The target was an RNA-binding S4 domain-containing protein.

Target sequence: MPHREHDAPTQARVDSWTWSVRLFKTRSAAAEACRGGHVRVNGATAKPAQPVRPGDEVRIRVGGTERIVIVERIVTKRVGAPIAAQCLIDRSPPPPPKELLAAMPRRDRGSGRPTKRERRETDRLLGRRDS

Starting binder sequence: SYAEKAAEKFEKKVKKMKNPSTLDIVDAMVERMPEGAFEQVFDMMYAEVEEDGSIKALRNVADILESAAKYEEGEDAELLRLMAKIVRKIIQ

Backbone model:
């Protein structure tokens, strides 16, 4: 395989990748979840260092919640939520029925940044999970 | 207070670490802070330490924490200040 310094990485450790795409709060939490048997790659329990590649299926089962994603792109550092969404295809179980799905859409709203503007009003406005 | 308890737990954890990386230090800090409230602060801190293990990266982390504290109130501001203080002690 030819190797170049500027080529995008072709694989990453599952603990690193899952943290990089924001499936875990910290790298340590990702590694602990792997050691606890809560992370599977392609159906097999994954060690923290288990490599993942585009096309691999990663399942995370924590707290009774299951996240199921297909690796789309490998990143080796933690990225923002818009980029993280591009790195995976989310096949997790859908949320509960939404009576107001047309009114939703603030999942990307408020970019998640805690600006002074956002703080002055947003505790009032929302604080739901969109940001 | 929750800020004092979280900061104390962070400092105790770091003191037990043997030769922690800058990333290990930020992980230990973030583990002991509330979810959701500081996500952009976390992202900025991780951006500093992901590929930089130097003392400069930790100084930048402390600067980020102190700057963020100016936009918080009450216990959240105190938490950020206490975490910055501990990070600066680690650098010494």
């Amino acid at each position: 395989m030819p190797h170049r310094e500027h080529d995008a990485p072709t694989q990453a450790r599952v603990d690193s990748w899952t943290w990089s795409v924001r499936l875990f709060k910290t790298r340590s939490a990702a590694a602990e979840a792997c050691r606890g048997g809560h992370v599977r790659v392609n159906g097999a329990t994954a060690k923290p260092a288990q490599p993942v590649r585009p096309g691999d299926e990663v399942r995370i089962r924590v707290g009774g919640t299951e996240r199921i994603v297909i690796v789309e792109r490998i990143v080796t550092k933690r990225v923002g939520a818009p980029i993280a969404a591009q790195c995976l295809i989310d096949r997790s179980p859908p949320p509960p029925p939404k009576e107001l799905l047309a009114a939703m859409p603030r999942r990307d709203r408020g970019s998640g940044r805690p600006t002074k503007r956002e703080r002055r009003e947003t505790d009032r406005l929302l604080g739901r999970r969109d940001s | 207070s929750y800020a004092e308890k979280a900061a104390e737990k962070f400092e105790k954890k770091v003191k037990k670490m043997k030769n922690p990386s800058t990333l290990d230090i930020v992980d230990a800090m973030v583990e002991r802070m509330p979810e959701g409230a500081f996500e952009q602060v976390f992202d900025m801190m991780y951006a500093e330490v992901e590929e930089d293990g130097s003392i400069k990266a930790l100084r930048n982390v402390a600067d980020i924490l102190e700057s963020a504290a100016k936009y918080e109130e009450g216990e959240d501001a105190e938490l950020l200040r206490l975490m910055a203080k501990i990070v600066r002690k680690i650098i010494q």

All structures and binding effects described here were computed, and none was measured.

## Mutant 1: E31D

E31, in the binder's second helix, hydrogen-bonded to target T26 and rested against it. Shortening it to aspartate left predicted binding essentially unchanged, and the starting design remained the reference. The binder shifted on the target, but D31 made the same contacts with T26, suggesting that a carboxylate could serve here at either length.

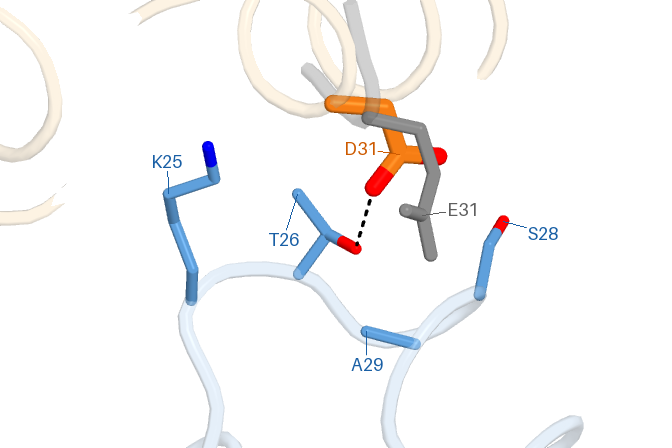
E31D near target K25, T26, S28 and A29, with the old side chain gray, the new one orange and target residues blue. The close-ups each come from a single predicted structure, whose polar contacts are dashed; only those that persist from model to model count as bonds in the text.

## Mutant 2: E31M

The same glutamate, the hydrogen-bonding partner of target T26, was replaced with methionine. This mutant was a poorer predicted binder and was set aside. It could not be placed on the target with confidence. Methionine is similar in length but uncharged and poor at hydrogen bonding, so bulk alone was probably not enough.

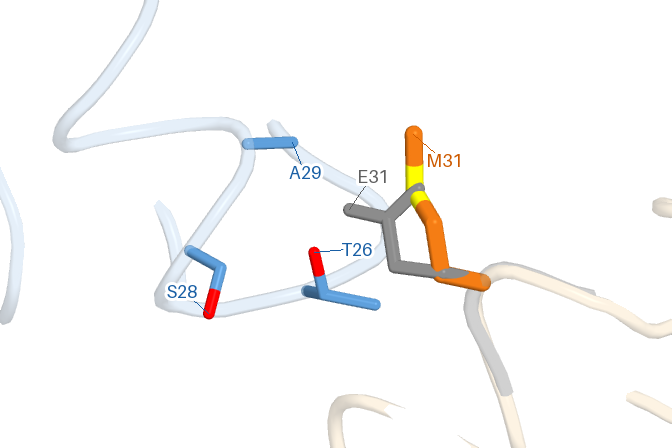
E31M overlaid on the reference pose, with target T26, S28 and A29.

## Mutant 3: E72H

Binder E72 lay in a loop and had no lasting contact with the target. With histidine there, predicted binding was improved, and this mutant became the reference. The binder settled into a different position, although H72 made no stable contact either. The contacts did not explain the gain.

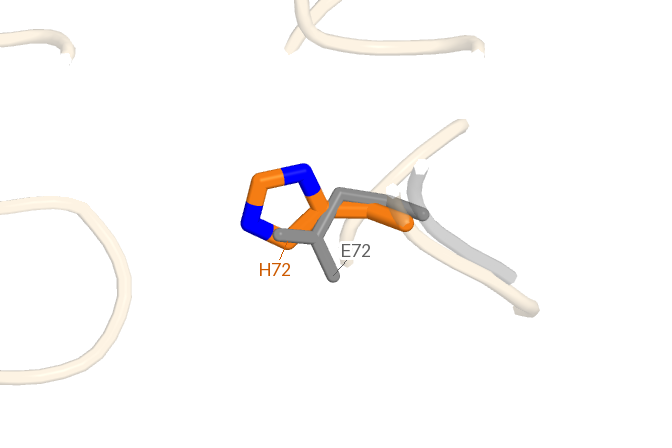
E72H, with the old binder overlaid on the new pose and no target residue near enough to show.

## Mutant 4: A37G

A37, in the loop between the binder's second and third helices, did not consistently touch the target. Glycine in its place was expected to hurt and was not kept. The modelled binding arrangement became uncertain. Glycine frees the backbone, which may have loosened the link between these target-facing helices.

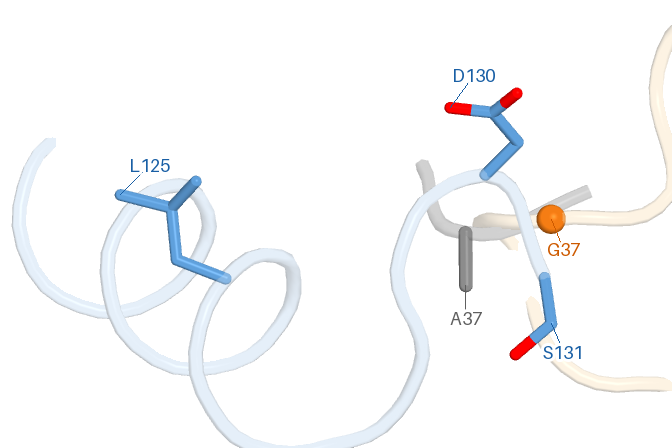
A37G with target L125, D130 and S131.

## Mutant 5: P34Q

P34, in the same binder loop, only grazed target K25. Predicted binding was sharply reduced by glutamine, so proline stayed. No reliable placement emerged for the mutant. So faint a contact hardly accounted for the loss; more likely, proline's ring held the loop in a shape that let its neighbours meet K25.

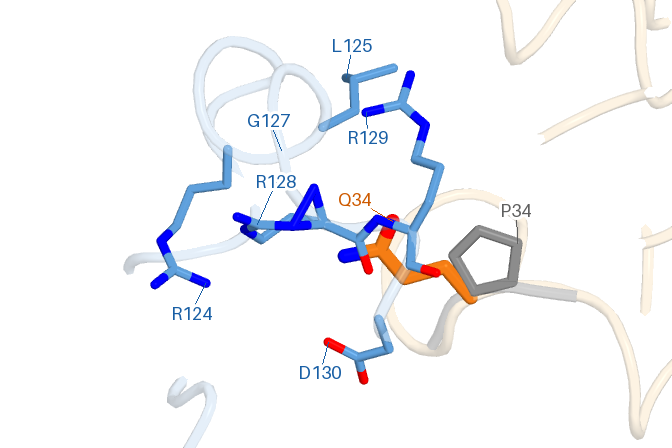
P34Q overlaid on the reference pose, with target R124, L125, G127, R128, R129 and D130.

## Mutant 6: E31Q

In the current reference, binder E31 still touched and hydrogen-bonded to target T26, and it also lay near the like-charged target E32. Its neutral counterpart, glutamine, gave a poorer predicted binder and was dropped. The complex could not be modelled confidently. Glutamine keeps the shape, can hydrogen-bond and should ease any repulsion from E32, so the carboxylate itself seemed to matter.

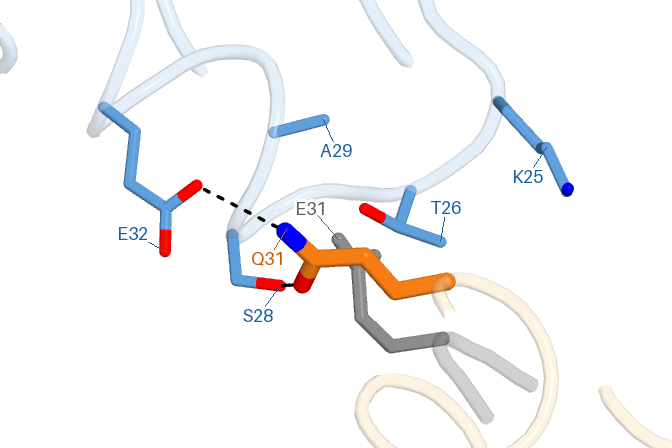
E31Q with target K25, T26, S28, A29 and E32.

## Mutant 7: Y46S

Y46, in the binder's third helix, lay against target W19 and R78. Serine reduced predicted binding, and the reference was retained. The mutant's position on the target was unresolved. An aromatic ring offers a broad face to tryptophan and arginine, and serine was probably too small to replace it.

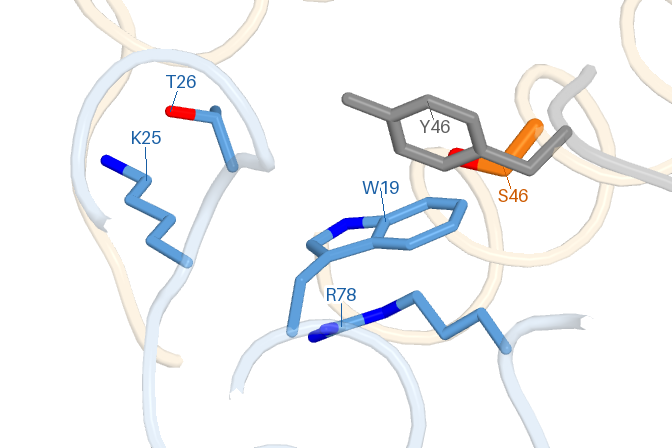
Y46S with target W19, K25, T26 and R78.

## Mutant 8: E35R

Binder E35, in the loop after the second helix, leaned on target K25. Arginine here was expected to hurt badly and was not adopted. The model found no dependable way to seat the binder. Although E35 had formed no salt bridge, reversing its charge beside a lysine plausibly introduced repulsion.

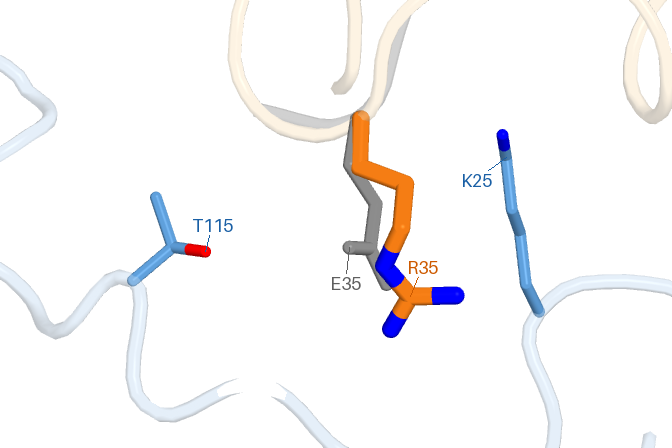
E35R overlaid on the reference pose, with target K25 and T115.

## Mutant 9: E31K

Lysine replaced binder E31, which hydrogen-bonded to target T26 close to target E32. The result was a much poorer predicted binder, and the reference stood. With no trustworthy pose, there was no evidence that K31 paired with E32. The series suggested a preference for negative charge on this largely basic surface: aspartate was tolerated, neutral residues were worse, and a positive one was worst.

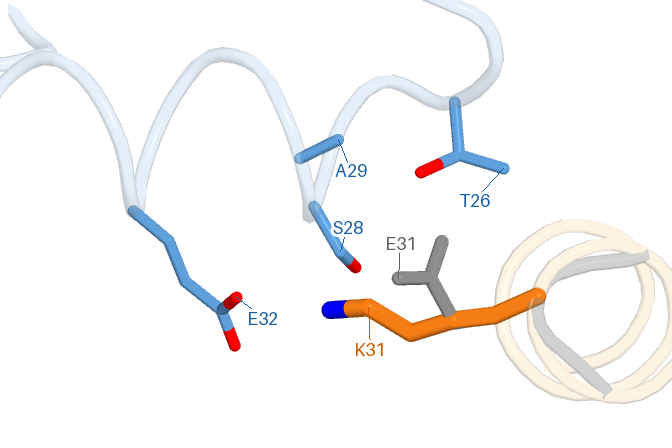
E31K overlaid on the reference pose, with target T26, S28, A29 and E32.

## Mutant 10: E73S

E73, a binder loop residue next to H72, had no persistent target contact. Predicted binding was reduced with serine, and the substitution was discarded. S73 also stayed clear of the target, while the binder moved and its E31 was no longer close to target E32. Separating like charges should if anything help, so the contacts left this loss unexplained.

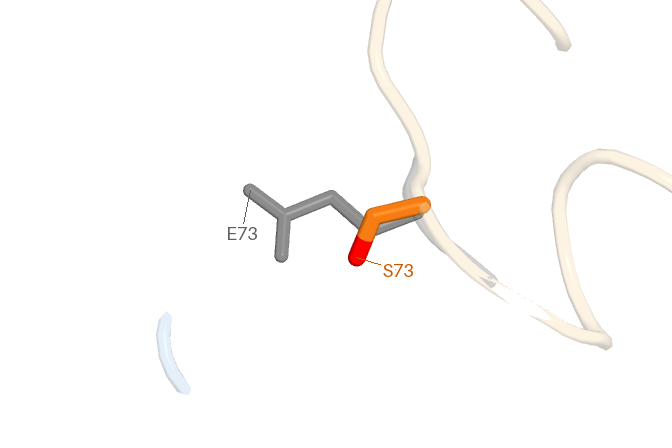
E73S, with the old binder overlaid on the new pose and no target residue within drawing range.

## Mutant 11: D43S

From the binder's third helix, D43 formed salt bridges with target R22 and R78. A change to serine was expected to hurt severely, so aspartate was kept. The mutant had no well-supported binding position. A small neutral hydroxyl presumably could not replace a carboxylate that balanced the arginines' charge.

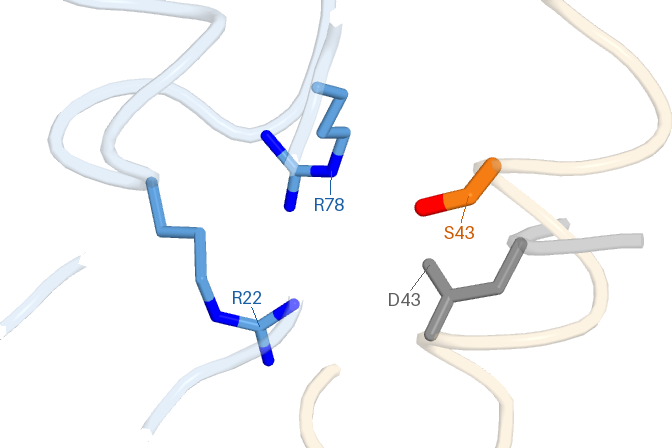
D43S with target R22 and R78.

## Mutant 12: P34A

Binder P34, in marginal contact with target K25, was changed to alanine. This made a poorer predicted binder, though the loss was smaller than with glutamine, and it was not carried forward. Placement on the target was again uncertain. That both a small residue and a larger polar one fell short fitted a role for proline's backbone constraint.

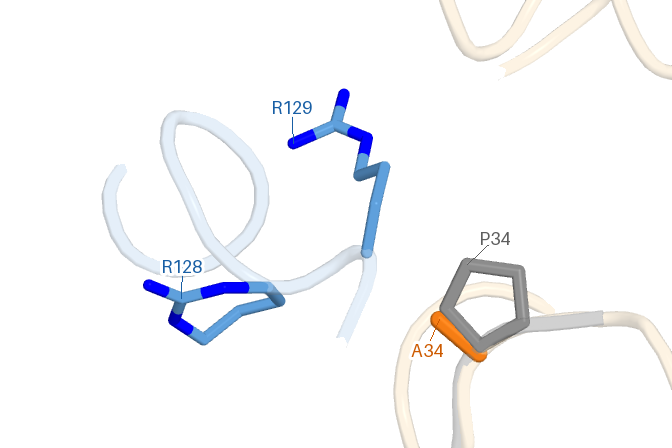
P34A overlaid on the reference pose, with target R128 and R129.

## Mutant 13: E50Q

E50, at the end of the binder's third helix, touched target W19, K77 and R78 and hydrogen-bonded to the R78 backbone. Glutamine was expected to help, and it joined E72H in the reference. Q50 kept the K77 contact and the backbone hydrogen bond, but no longer packed against W19 or R78. Glutamate had made no salt bridge here, so its charge may have been dispensable, and an amide, able to donate as well as accept hydrogen bonds, may have suited the backbone better.

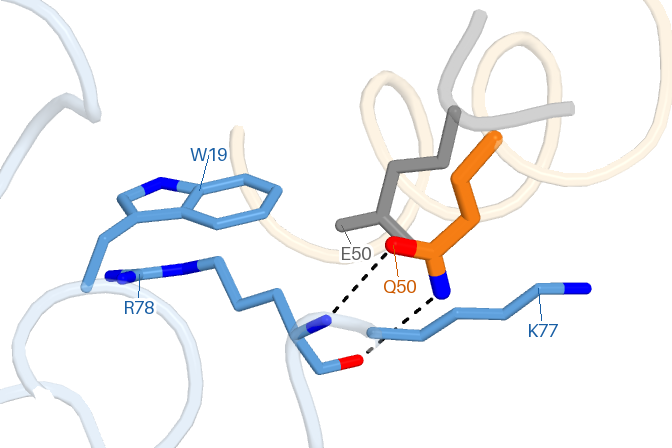
E50Q with target W19, K77 and R78.

## Mutant 14: S67D

S67, in the binder's fourth helix, made no regular contact with the target. Aspartate gave a better predicted binder, which became the reference with E72H + E50Q + S67D. D67 gained no stable partner, so no direct interaction accounted for the improvement. Longer-range attraction to the basic target was one possibility, although removing an acid had been favourable in E72H.

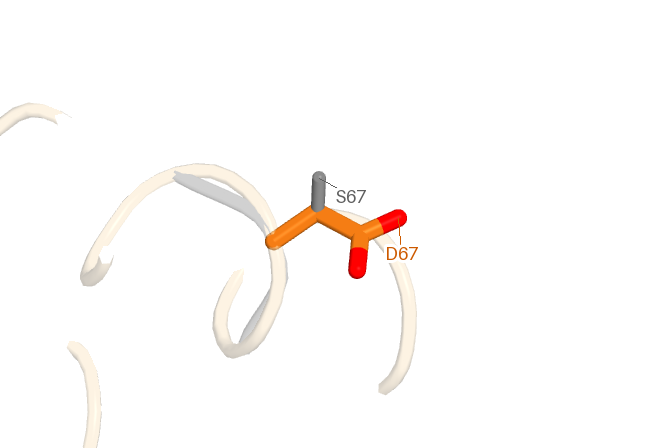
S67D, with the old binder overlaid on the new pose and no target residue close enough to draw.

## Mutant 15: E73D

Binder E73, still without a steady partner on the target, was shortened to aspartate. Predicted binding was about the same, and the reference kept glutamate. D73 formed no lasting contact either. Together with the serine result, this hinted that an acid was useful here, perhaps through an effect within the binder.

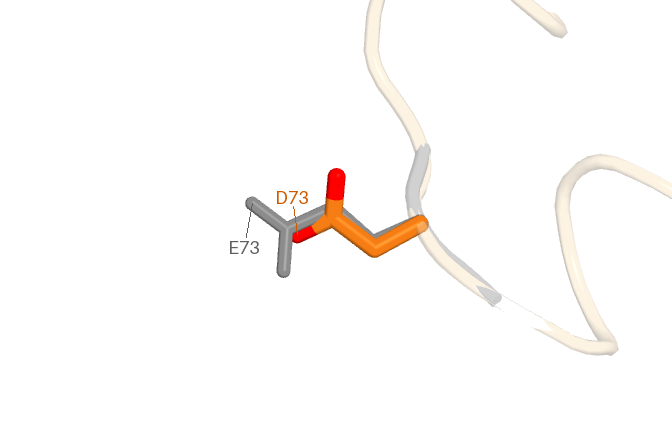
E73D, with the old binder overlaid on the new pose and no target residue nearby to show.

## Mutant 16: L23F

L23, early in the binder's second helix, nestled against target W19 and R27. Phenylalanine improved predicted binding and was added to the reference. F23 touched the same residues, so the gain probably came from a better fit. Its larger, flat ring could cover more of the tryptophan and interact favourably with the arginine's positive charge.

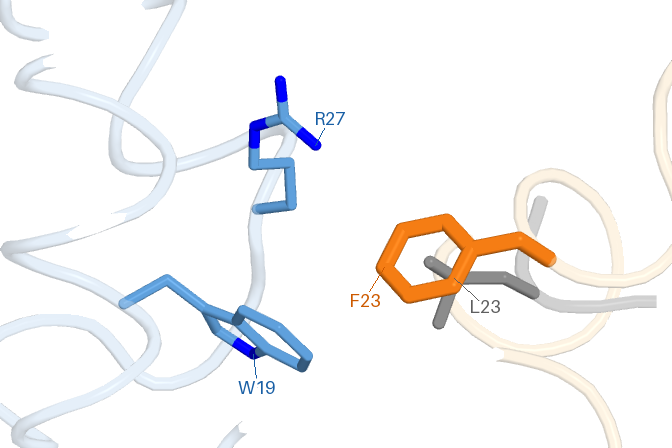
L23F with target W19 and R27.

## Mutant 17: D43L

Leucine took the place of binder D43, the salt-bridge partner of target R22 and R78. Predicted binding was greatly reduced, and the reference did not change. The model could not settle on a convincing complex. Leucine branches much as aspartate does but has no charge, which suggested that shape could not stand in for ion pairing.

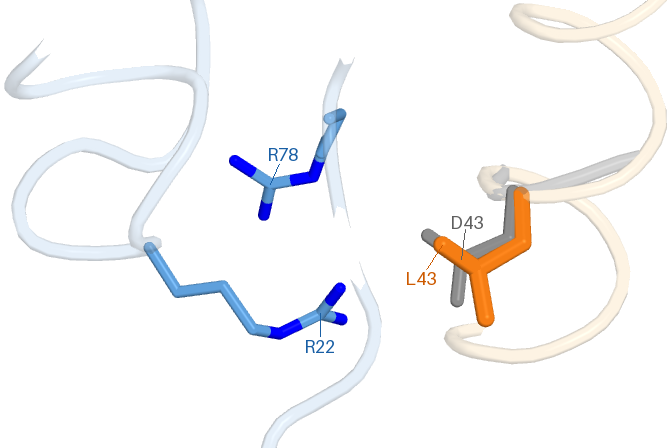
D43L overlaid on the reference pose, with target R22 and R78.

## Mutant 18: D43A

Binder D43, paired with target R22 and R78, was next trimmed to alanine. This mutant was a far poorer predicted binder and was rejected. A43 held no stable target contact, the binder shifted, and binder E51 lost its contact with target K77. Serine, leucine and alanine all lacked the negative charge, making the missing salt bridges the likeliest common cause.

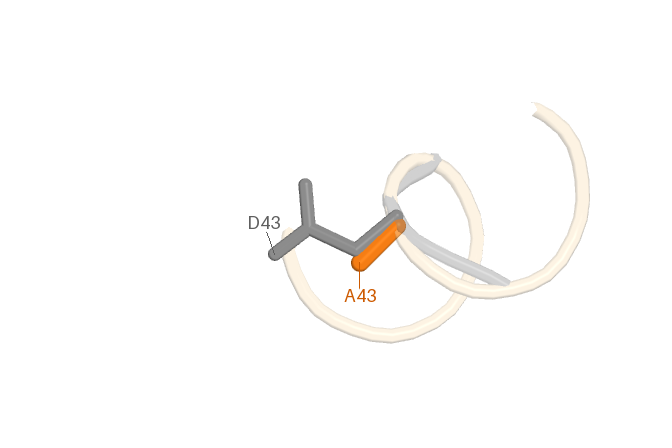
D43A, with the old binder overlaid on the new pose and no target residue close enough to appear.

## Mutant 19: F42W

F42, in the binder's third helix, lay against target K25. Enlarging it to tryptophan was expected to hurt, and phenylalanine was retained. W42 still touched K25 and gained no new partner. The contacts did not reveal the cause, though the bulkier ring may have fitted less well.

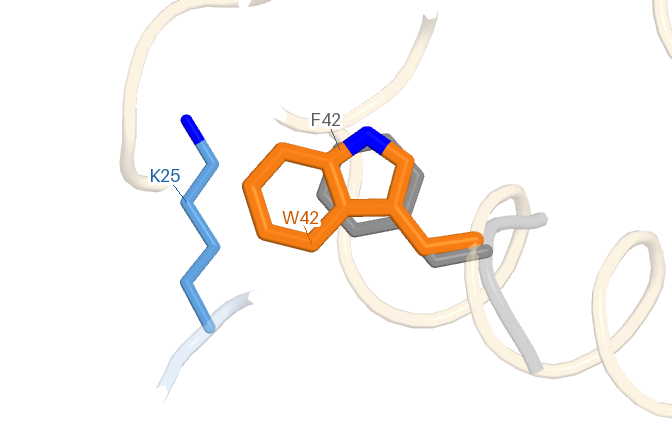
F42W with target K25.

## Final design and the target's preferences

The best design carried L23F + E50Q + S67D + E72H. It was a much better predicted binder than the starting design, and its interface was modelled with confidence.

Final binder sequence: SYAEKAAEKFEKKVKKMKNPSTFDIVDAMVERMPEGAFEQVFDMMYAEVQEDGSIKALRNVADILEDAAKYHEGEDAELLRLMAKIVRKIIQ

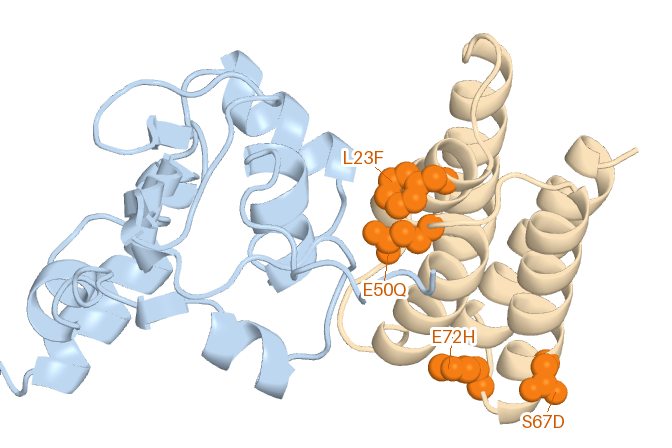
The whole final complex, with the target pale blue, the binder pale orange and side chains that differ from the start as orange spheres.

The predictions favoured a binder that met this basic, partly aromatic surface with well-placed acids and rings. Binder D43 needed its negative charge opposite target R22 and R78, and position 31 needed glutamate or aspartate at target T26. Aromatic residues suited the area around target W19, with binder F23 also touching R27 and binder Y46 also touching R78. Neutral glutamine was preferred to glutamate at binder position 50. In the final model it rested on target W19 and K77, without its earlier backbone hydrogen bond, while binder E51 formed a salt bridge with K77.

Target K25 was held by hydrogen bonds involving the backbone of binder V30 and M33, and by contact with V30, E35 and F42. Binder D27 hydrogen-bonded to target S28 and the R27 backbone. D27, V30, M33 and E51 were never varied, so their preferences remained untested. Away from the contacts, the predictions favoured binder D67, H72 and an acid at 73, for reasons that stayed unclear.

The predictions argued most strongly against removing the charge at binder position 43, placing a positive residue at 31 or 35, or putting glutamine at 34. They also disfavoured neutral residues at 31, alanine for P34, glycine for A37, shrinking Y46 to serine and enlarging F42 to tryptophan.